The starting design is a 71-residue helical minibinder set against ATP synthase subunit delta from bacteria of the candidate phyla.

Target sequence, possibly one domain of the protein: MRAQEGTARRYAKALHSAAVEAGIGEAAGRELEALGQLLEANSEARAVLERPWIKPLERRAVAEDLAGRAGAGPLVRKFAGLLAERRRIDHLPAMVTAYRDLVDAELGRVRAQVRTSISLTDGEKSQLANRLQAAVGKQVILEETTDPHLLGGFVAQVGSLILDGSLDGQLARLRERLVRG

Starting binder: EESLEEALRILIDFFEENDDDDEAIFKAALEKYKNDPRFLRVTYIFFMMGGDDPEEAERAREEFRRALENL

Structure prediction before any mutation:
């Protein structure tokens, strides 16, 4: 609660405002994500940025170099340096998520959580995304997870909207009709 | 350009918990870049998008408008 959940969003908002003006809104998001992945995979580099005796300008220089190694351009490299200088590198995963949400909102996109019994084919994913898009009026990106407790089919959720194409749902609807009788 | 990177720096400095010095630096930047539409657009977009609290967002937008009027 006191972690200042808004801090990560405000940093992401600042980067997004500048990146959109530069015409690199989506690209900056991929660059920021790549930096996050590099730091996650390299605990020694992350530890250097978090050591209390490393001076602010030294932290900044290290972070800018790491962002460059991750393939980031000048804007994202500057952002990384500012994060390190202000000891905000530990918030980077939350910033990546917040930035993605800003890009999605700008592009009229929403993410749908899809639980399946078996991984969907690319064709099945396209059909599901199309049906969800028709229902919500926005472009839909599927985030699929496998749920071994499903008898078959899928359950998709976008916010409060649930589309239940599972065998569990079909059996429940059949049972309901039998009770009514 | 460098003006977009400077806008990023200044916006981050502005919303951190520093006092009048950060606001004065932001106002000076607005005056320096008042003829740079990219800088003005970035700062406008940032401040005019709402925050978590609608009343805080409206106060921030009013503060931004006053800063622009003093240019």
């Amino acid at each position: 609660m006191r972690a200042q959940e808004g801090t990560a969003r405000r940093y992401a908002k600042a980067l997004h405002s500048a990146a959109v003006e530069a015409g690199i809104g989506e690209a900056a998001g991929r660059e920021l994500e790549a930096l996050g992945q590099l730091l996650e995979a390299n605990s020694e580099a992350r530890a250097v940025l978090e050591r209390p005796w490393i001076k602010p300008l030294e932290r900044r220089a290290v972070a800018e170099d790491l962002a460059g190694r991750a393939g980031a351009g000048p804007l994202v490299r500057k952002f990384a340096g500012l994060l390190a200088e202000r000891r905000r590198i530990d918030h980077l995963p939350a910033m990546v998520t917040a930035y993605r949400d800003l890009v999605d909102a700008e592009l009229g996109r929403v993410r749908a959580q899809v639980r399946t019994s078996i991984s969907l084919t690319d064709g099945e994913k396209s059909q599901l995304a199309n049906r969800l898009q028709a229902a919500v009026g926005k472009q839909v990106i599927l985030e699929e997870t496998t749920d071994p407790h499903l008898l078959g089919g899928f359950v998709a959720q976008v916010g409060s909207l649930i589309l239940d194409g599972s065998l569990d749902g079909q059996l429940a609807r059949l049972r309901e009709r039998l009770v009514r009788g | 350009e460098e003006s977009l990177e400077e806008a990023l720096r200044i916006l981050i400095d502005f919303f951190e918990e520093n006092d009048d010095d950060d606001e004065a630096i932001f106002k000076a930047a607005l005056e320096k870049y008042k003829n740079d539409p990219r800088f003005l657009r970035v700062t406008y977009i940032f401040f005019m998008m709402g925050g978590d609290d609608p009343e805080e967002a409206e106060r921030a937008r009013e503060e931004f408008r006053r800063a622009l009027e003093n240019l």

The binder lays two helices across a helical face of the target. On helix 1, L8, I12 and F15 cover a largely hydrophobic patch that includes target Y11, A14, L15, F79 and L82. Beside it, binder D13 pairs with target R86, and binder E16 with both R86 and R88. On helix 3, R41, V42, I45 and F46 follow the target from K13 to E21. All structures and effects on binding here are computational predictions rather than measurements. Each design modifies the baseline, the best sequence so far.

Design 1 changes binder R to L at position 9 and underperforms in silico. R9 rests against target L82, close to the like charges of target R60 and K78. Leucine might be expected to relieve that repulsion, yet the variant cannot be placed reliably on the target. The old contacts do not explain the loss.

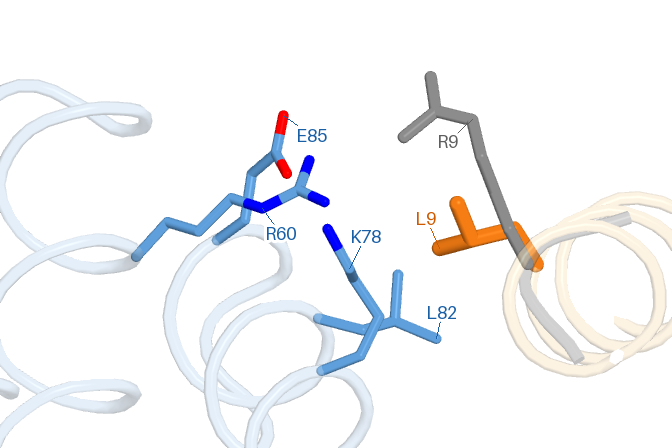
R to L at position 9, with the old side chain in gray, the new in orange, and target R60, K78, L82 and E85 in blue. Throughout, dashed lines are the polar contacts of just the one model drawn; the description keeps to bonds found in a majority of the models.

Design 2 combines R to K at position 9 with E to A at position 16, and computed binding goes down. Its docking is uncertain. Lysine keeps the positive charge, whereas alanine cannot reproduce E16's hydrogen bond to target Y11 or its salt bridges to R86 and R88. That is a plausible cause, though the two changes are not separated.

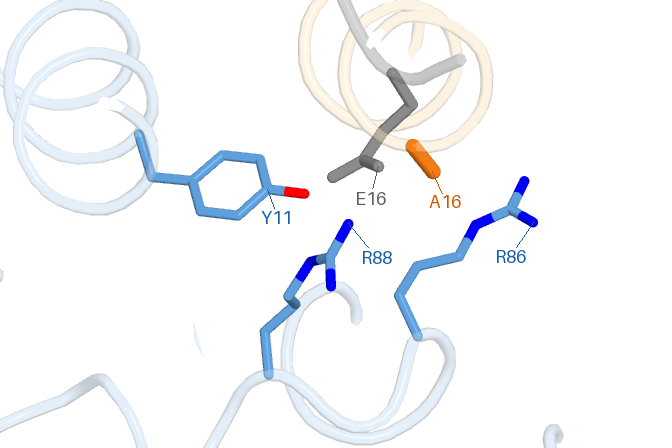
E to A at position 16, with target Y11, R86 and R88.

Design 3, with R to H at position 9 and V to T at position 42, is predicted to impair binding. Binder V42 nestles against target S17, A18 and E21. Threonine has a similar shape but brings a hydroxyl that may be costly to bury. No dependable binding mode emerges, and the histidine could equally be responsible.

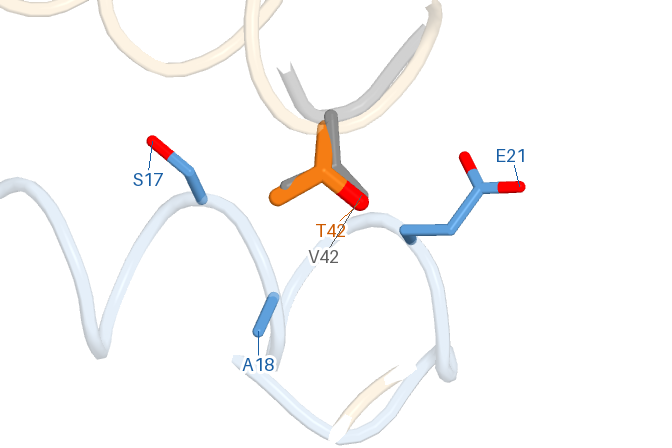
V to T at position 42, with target S17, A18 and E21.

Design 4 pairs E to D at position 16 with R to I at position 41 and underperforms in silico. Aspartate keeps the charge but has less reach toward target Y11, R86 and R88, while isoleucine cannot make R41's salt bridge to target E21. Either could matter, and the new complex is too uncertain to tell. The starting design remains the baseline.

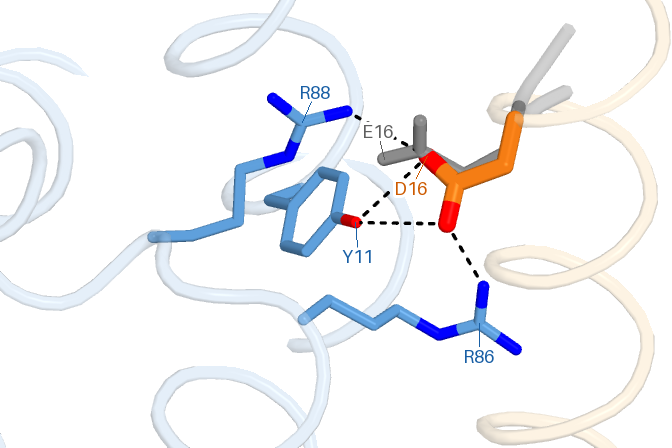
E to D at position 16, with target Y11, R86 and R88.

Design 5 makes I to R at position 45 and G to E at position 50, and computed binding goes up. I45 only leans on target S17. Arginine keeps that contact, hydrogen-bonds to the S17 backbone and forms a salt bridge with target E21. Position 50, in a loop, just grazes target K13 before and after. The new polar contacts make arginine the likelier contributor, but neither change is tested alone. Both enter the baseline.

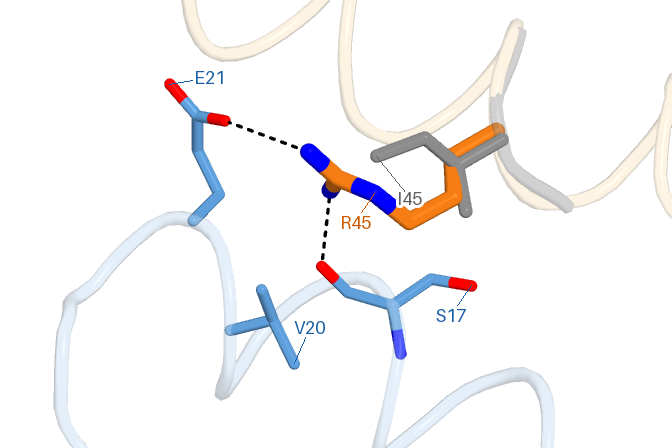
I to R at position 45, with target S17, V20 and E21.

Design 6 carries E to S at position 16 and E to R at position 50, and is predicted to impair binding. Its placement is unresolved. Serine is short and neutral, a poor substitute for a glutamate that reaches target Y11 and R88, and the new arginine would put positive charge near target K13. Both may contribute.

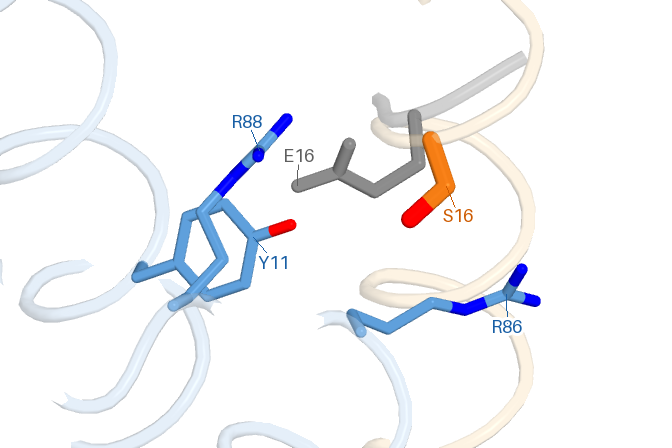
E to S at position 16, with target Y11, R86 and R88.

Design 7 changes F to I at position 46, and computed binding falls sharply. The phenylalanine ring lies over target K13 and A14, and with isoleucine no convincing complex forms. A side chain that branches next to the backbone, with no polar group to compensate, may fit this surface poorly.

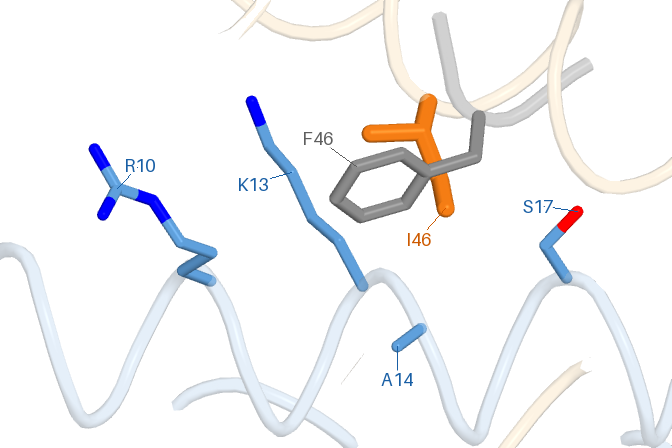
F to I at position 46, with target R10, K13, A14 and S17.

Design 8, E to D at position 1, outperforms the baseline in silico. Neither residue holds a lasting contact with the target, and elsewhere binder L8 loses touch with target L75. The contacts do not account for the gain. D1 is carried forward.

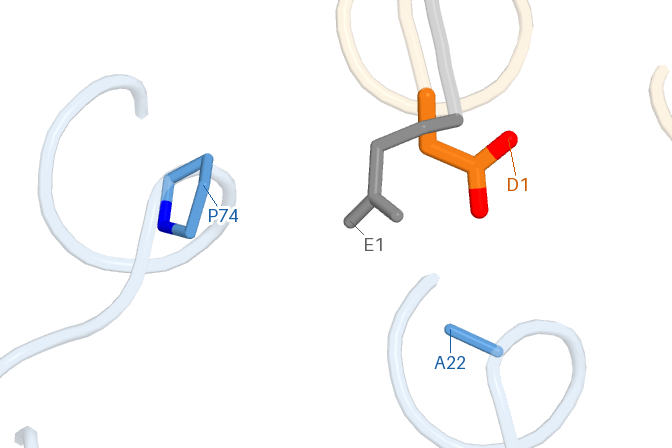
E to D at position 1, with target A22 and P74.

Design 9 joins L to P at position 4 with L to A at position 11 and underperforms by a wide margin in silico. In the baseline, L4 sits against target E21 and A22, and L11 against target A14. The variant has no trustworthy placement. Proline may disturb the start of helix 1, and alanine removes hydrophobic bulk, but their shares of the loss are unknown.

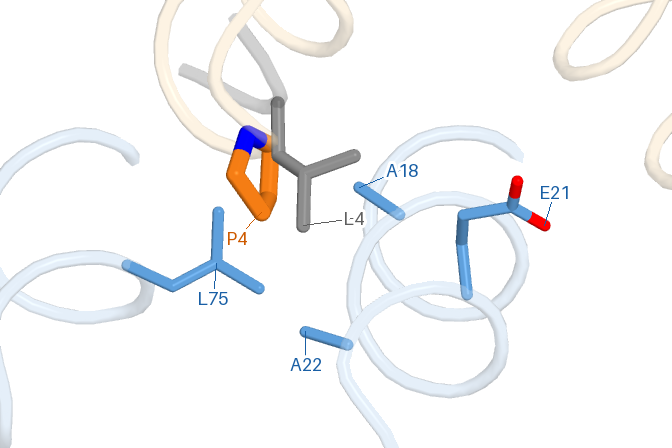
L to P at position 4, with target A18, E21, A22 and L75.

Design 10 changes I to L at position 12 and is predicted to impair binding. Leucine touches the same target residues, Y11, F79 and L82, while a distant salt bridge between binder D52 and target R9 drops out. The patch may prefer the shape of isoleucine, although the unchanged local partners offer no direct explanation.

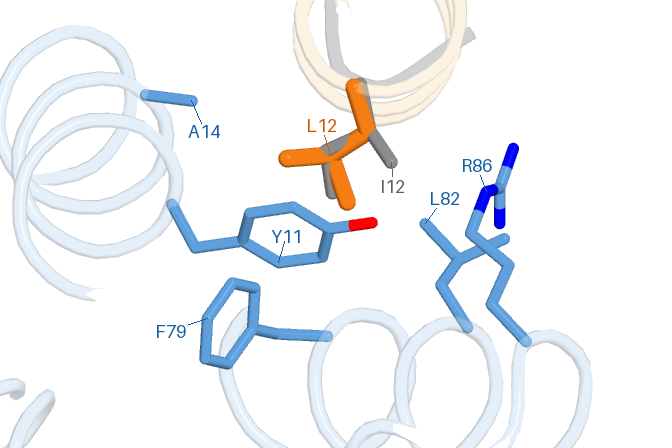
I to L at position 12, with target Y11, A14, F79 and L82.

Design 11 makes F to T at position 46, and computed binding goes down. Threonine still meets target K13 and A14, and a hydrogen bond to target S17 replaces the earlier backbone one. Elsewhere, binder E16 no longer rests on target Y11. The small side chain probably covers less surface than the ring, with its hydroxyl perhaps softening the loss relative to isoleucine.

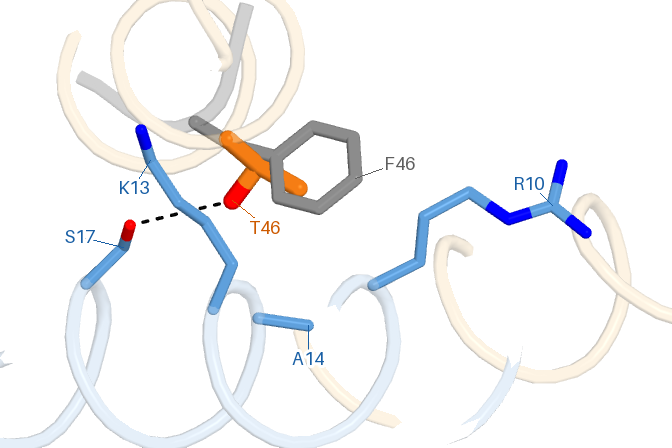
F to T at position 46, with target R10, K13, A14 and S17.

Design 12, F to Y at position 46, leaves computed binding essentially level. Tyrosine preserves the packing on target K13 and A14 and the backbone hydrogen bond to S17. This suggests that the ring matters and the hydroxyl adds little in this setting. The baseline keeps F46.

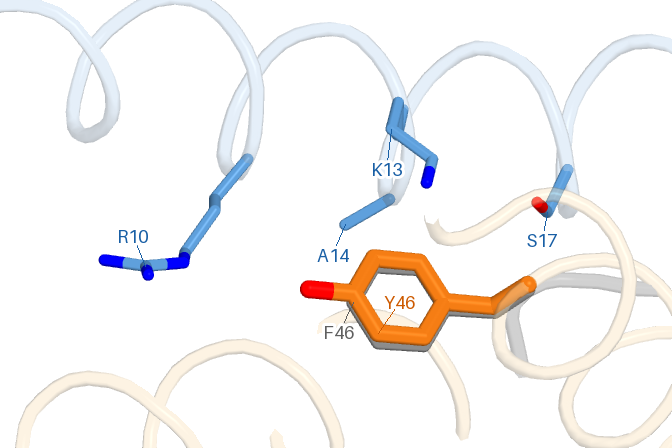
F to Y at position 46, with target R10, K13, A14 and S17.

Design 13 combines F to I at position 15 with F to Y at position 46 and is predicted to improve binding. I15 lies against target R10 and Y11, as F15 does. Y46 keeps the old contacts and adds a backbone hydrogen bond to target K13, while binder R38 stops packing against target E21. Since tyrosine alone is neutral on the same baseline, the gain points to I15, by itself or together with Y46, perhaps through a better fit. Both changes are kept.

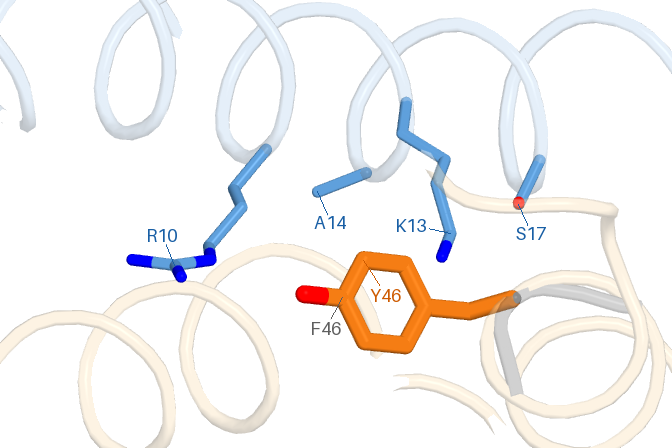
F to Y at position 46 in design 13, with target R10, K13, A14 and S17.

Design 14 changes D to S at position 52 and outperforms the baseline in silico. In this baseline, the loop residue D52 has no consistent partner on the target. Serine hydrogen-bonds to target K13, and binder Y46 gains a hydrogen bond to target R10. The small hydroxyl side chain may let the loop settle more closely against the target. S52 joins the baseline.

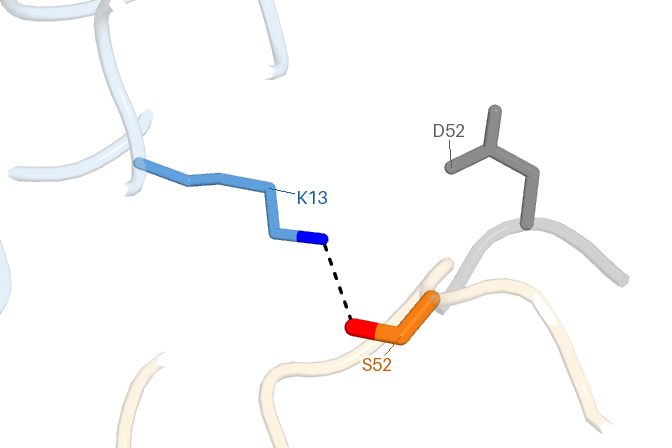
D to S at position 52, with target K13 and the old binder laid onto the new pose.

Design 15 pairs L to P at position 4 with I to L at position 12, and computed binding drops steeply. P4 keeps target A22 but loses E21, while L12 adds target A14 to the existing partners. Contacts shift more widely too. Binder E5 picks up target P74 and L75, and binder L8 trades target L82 for L75. Binder E16 loses its packing on target R86, and binder R45 its hydrogen bond to the target S17 backbone. L12 alone gives a smaller loss on an earlier baseline, so proline plausibly adds to the damage by altering how helix 1 sits. Neither change is kept.

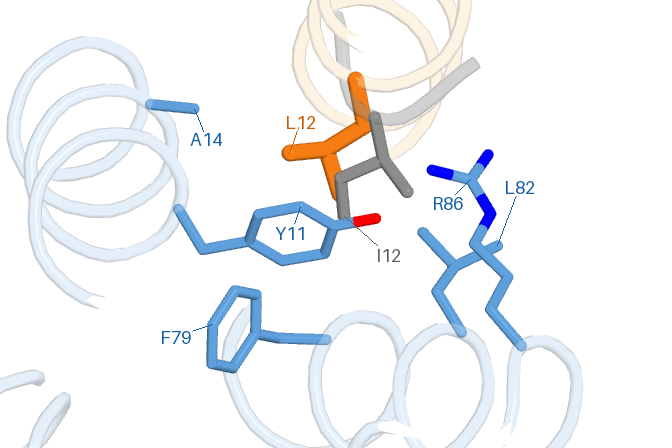
I to L at position 12 in design 15, with target Y11, A14, F79, L82 and R86.

The best overall is design 14, which far outperforms the start in silico and has a confidently modelled interface. It carries E to D at position 1, F to I at position 15, I to R at position 45, F to Y at position 46, G to E at position 50 and D to S at position 52.

Final binder: DESLEEALRILIDFIEENDDDDEAIFKAALEKYKNDPRFLRVTYRYFMMEGSDPEEAERAREEFRRALENL

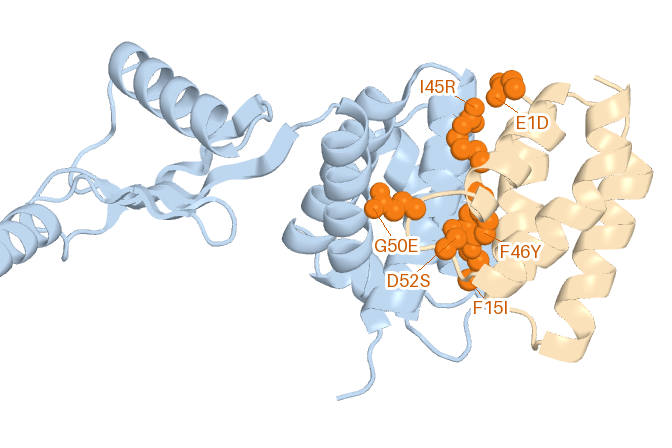
The final complex, with the target in pale blue, the binder in pale orange and the side chains that differ from the start as orange spheres.

Against this target, the predictions favor an aliphatic face on binder helix 1. L8 and I12 cover the patch around target F79 and L82, flanked by binder L4, L11 and I15. Acidic side chains at binder positions 13 and 16 meet target R86 and R88, with E16 also hydrogen-bonding to target Y11. On helix 3, the predictions favor arginines at 38, 41 and 45 around target E21, a compact valine at 42, and an aromatic ring at 46 over target K13 and A14. In the following loop, serine at 52 supplies a hydrogen bond to target K13.

The predictions disfavor isoleucine or threonine at binder position 46, and leucine at 9 or 12. Every design that replaces binder E16 or puts proline at position 4 also underperforms in silico, so both look best avoided, though each is tested only alongside another change.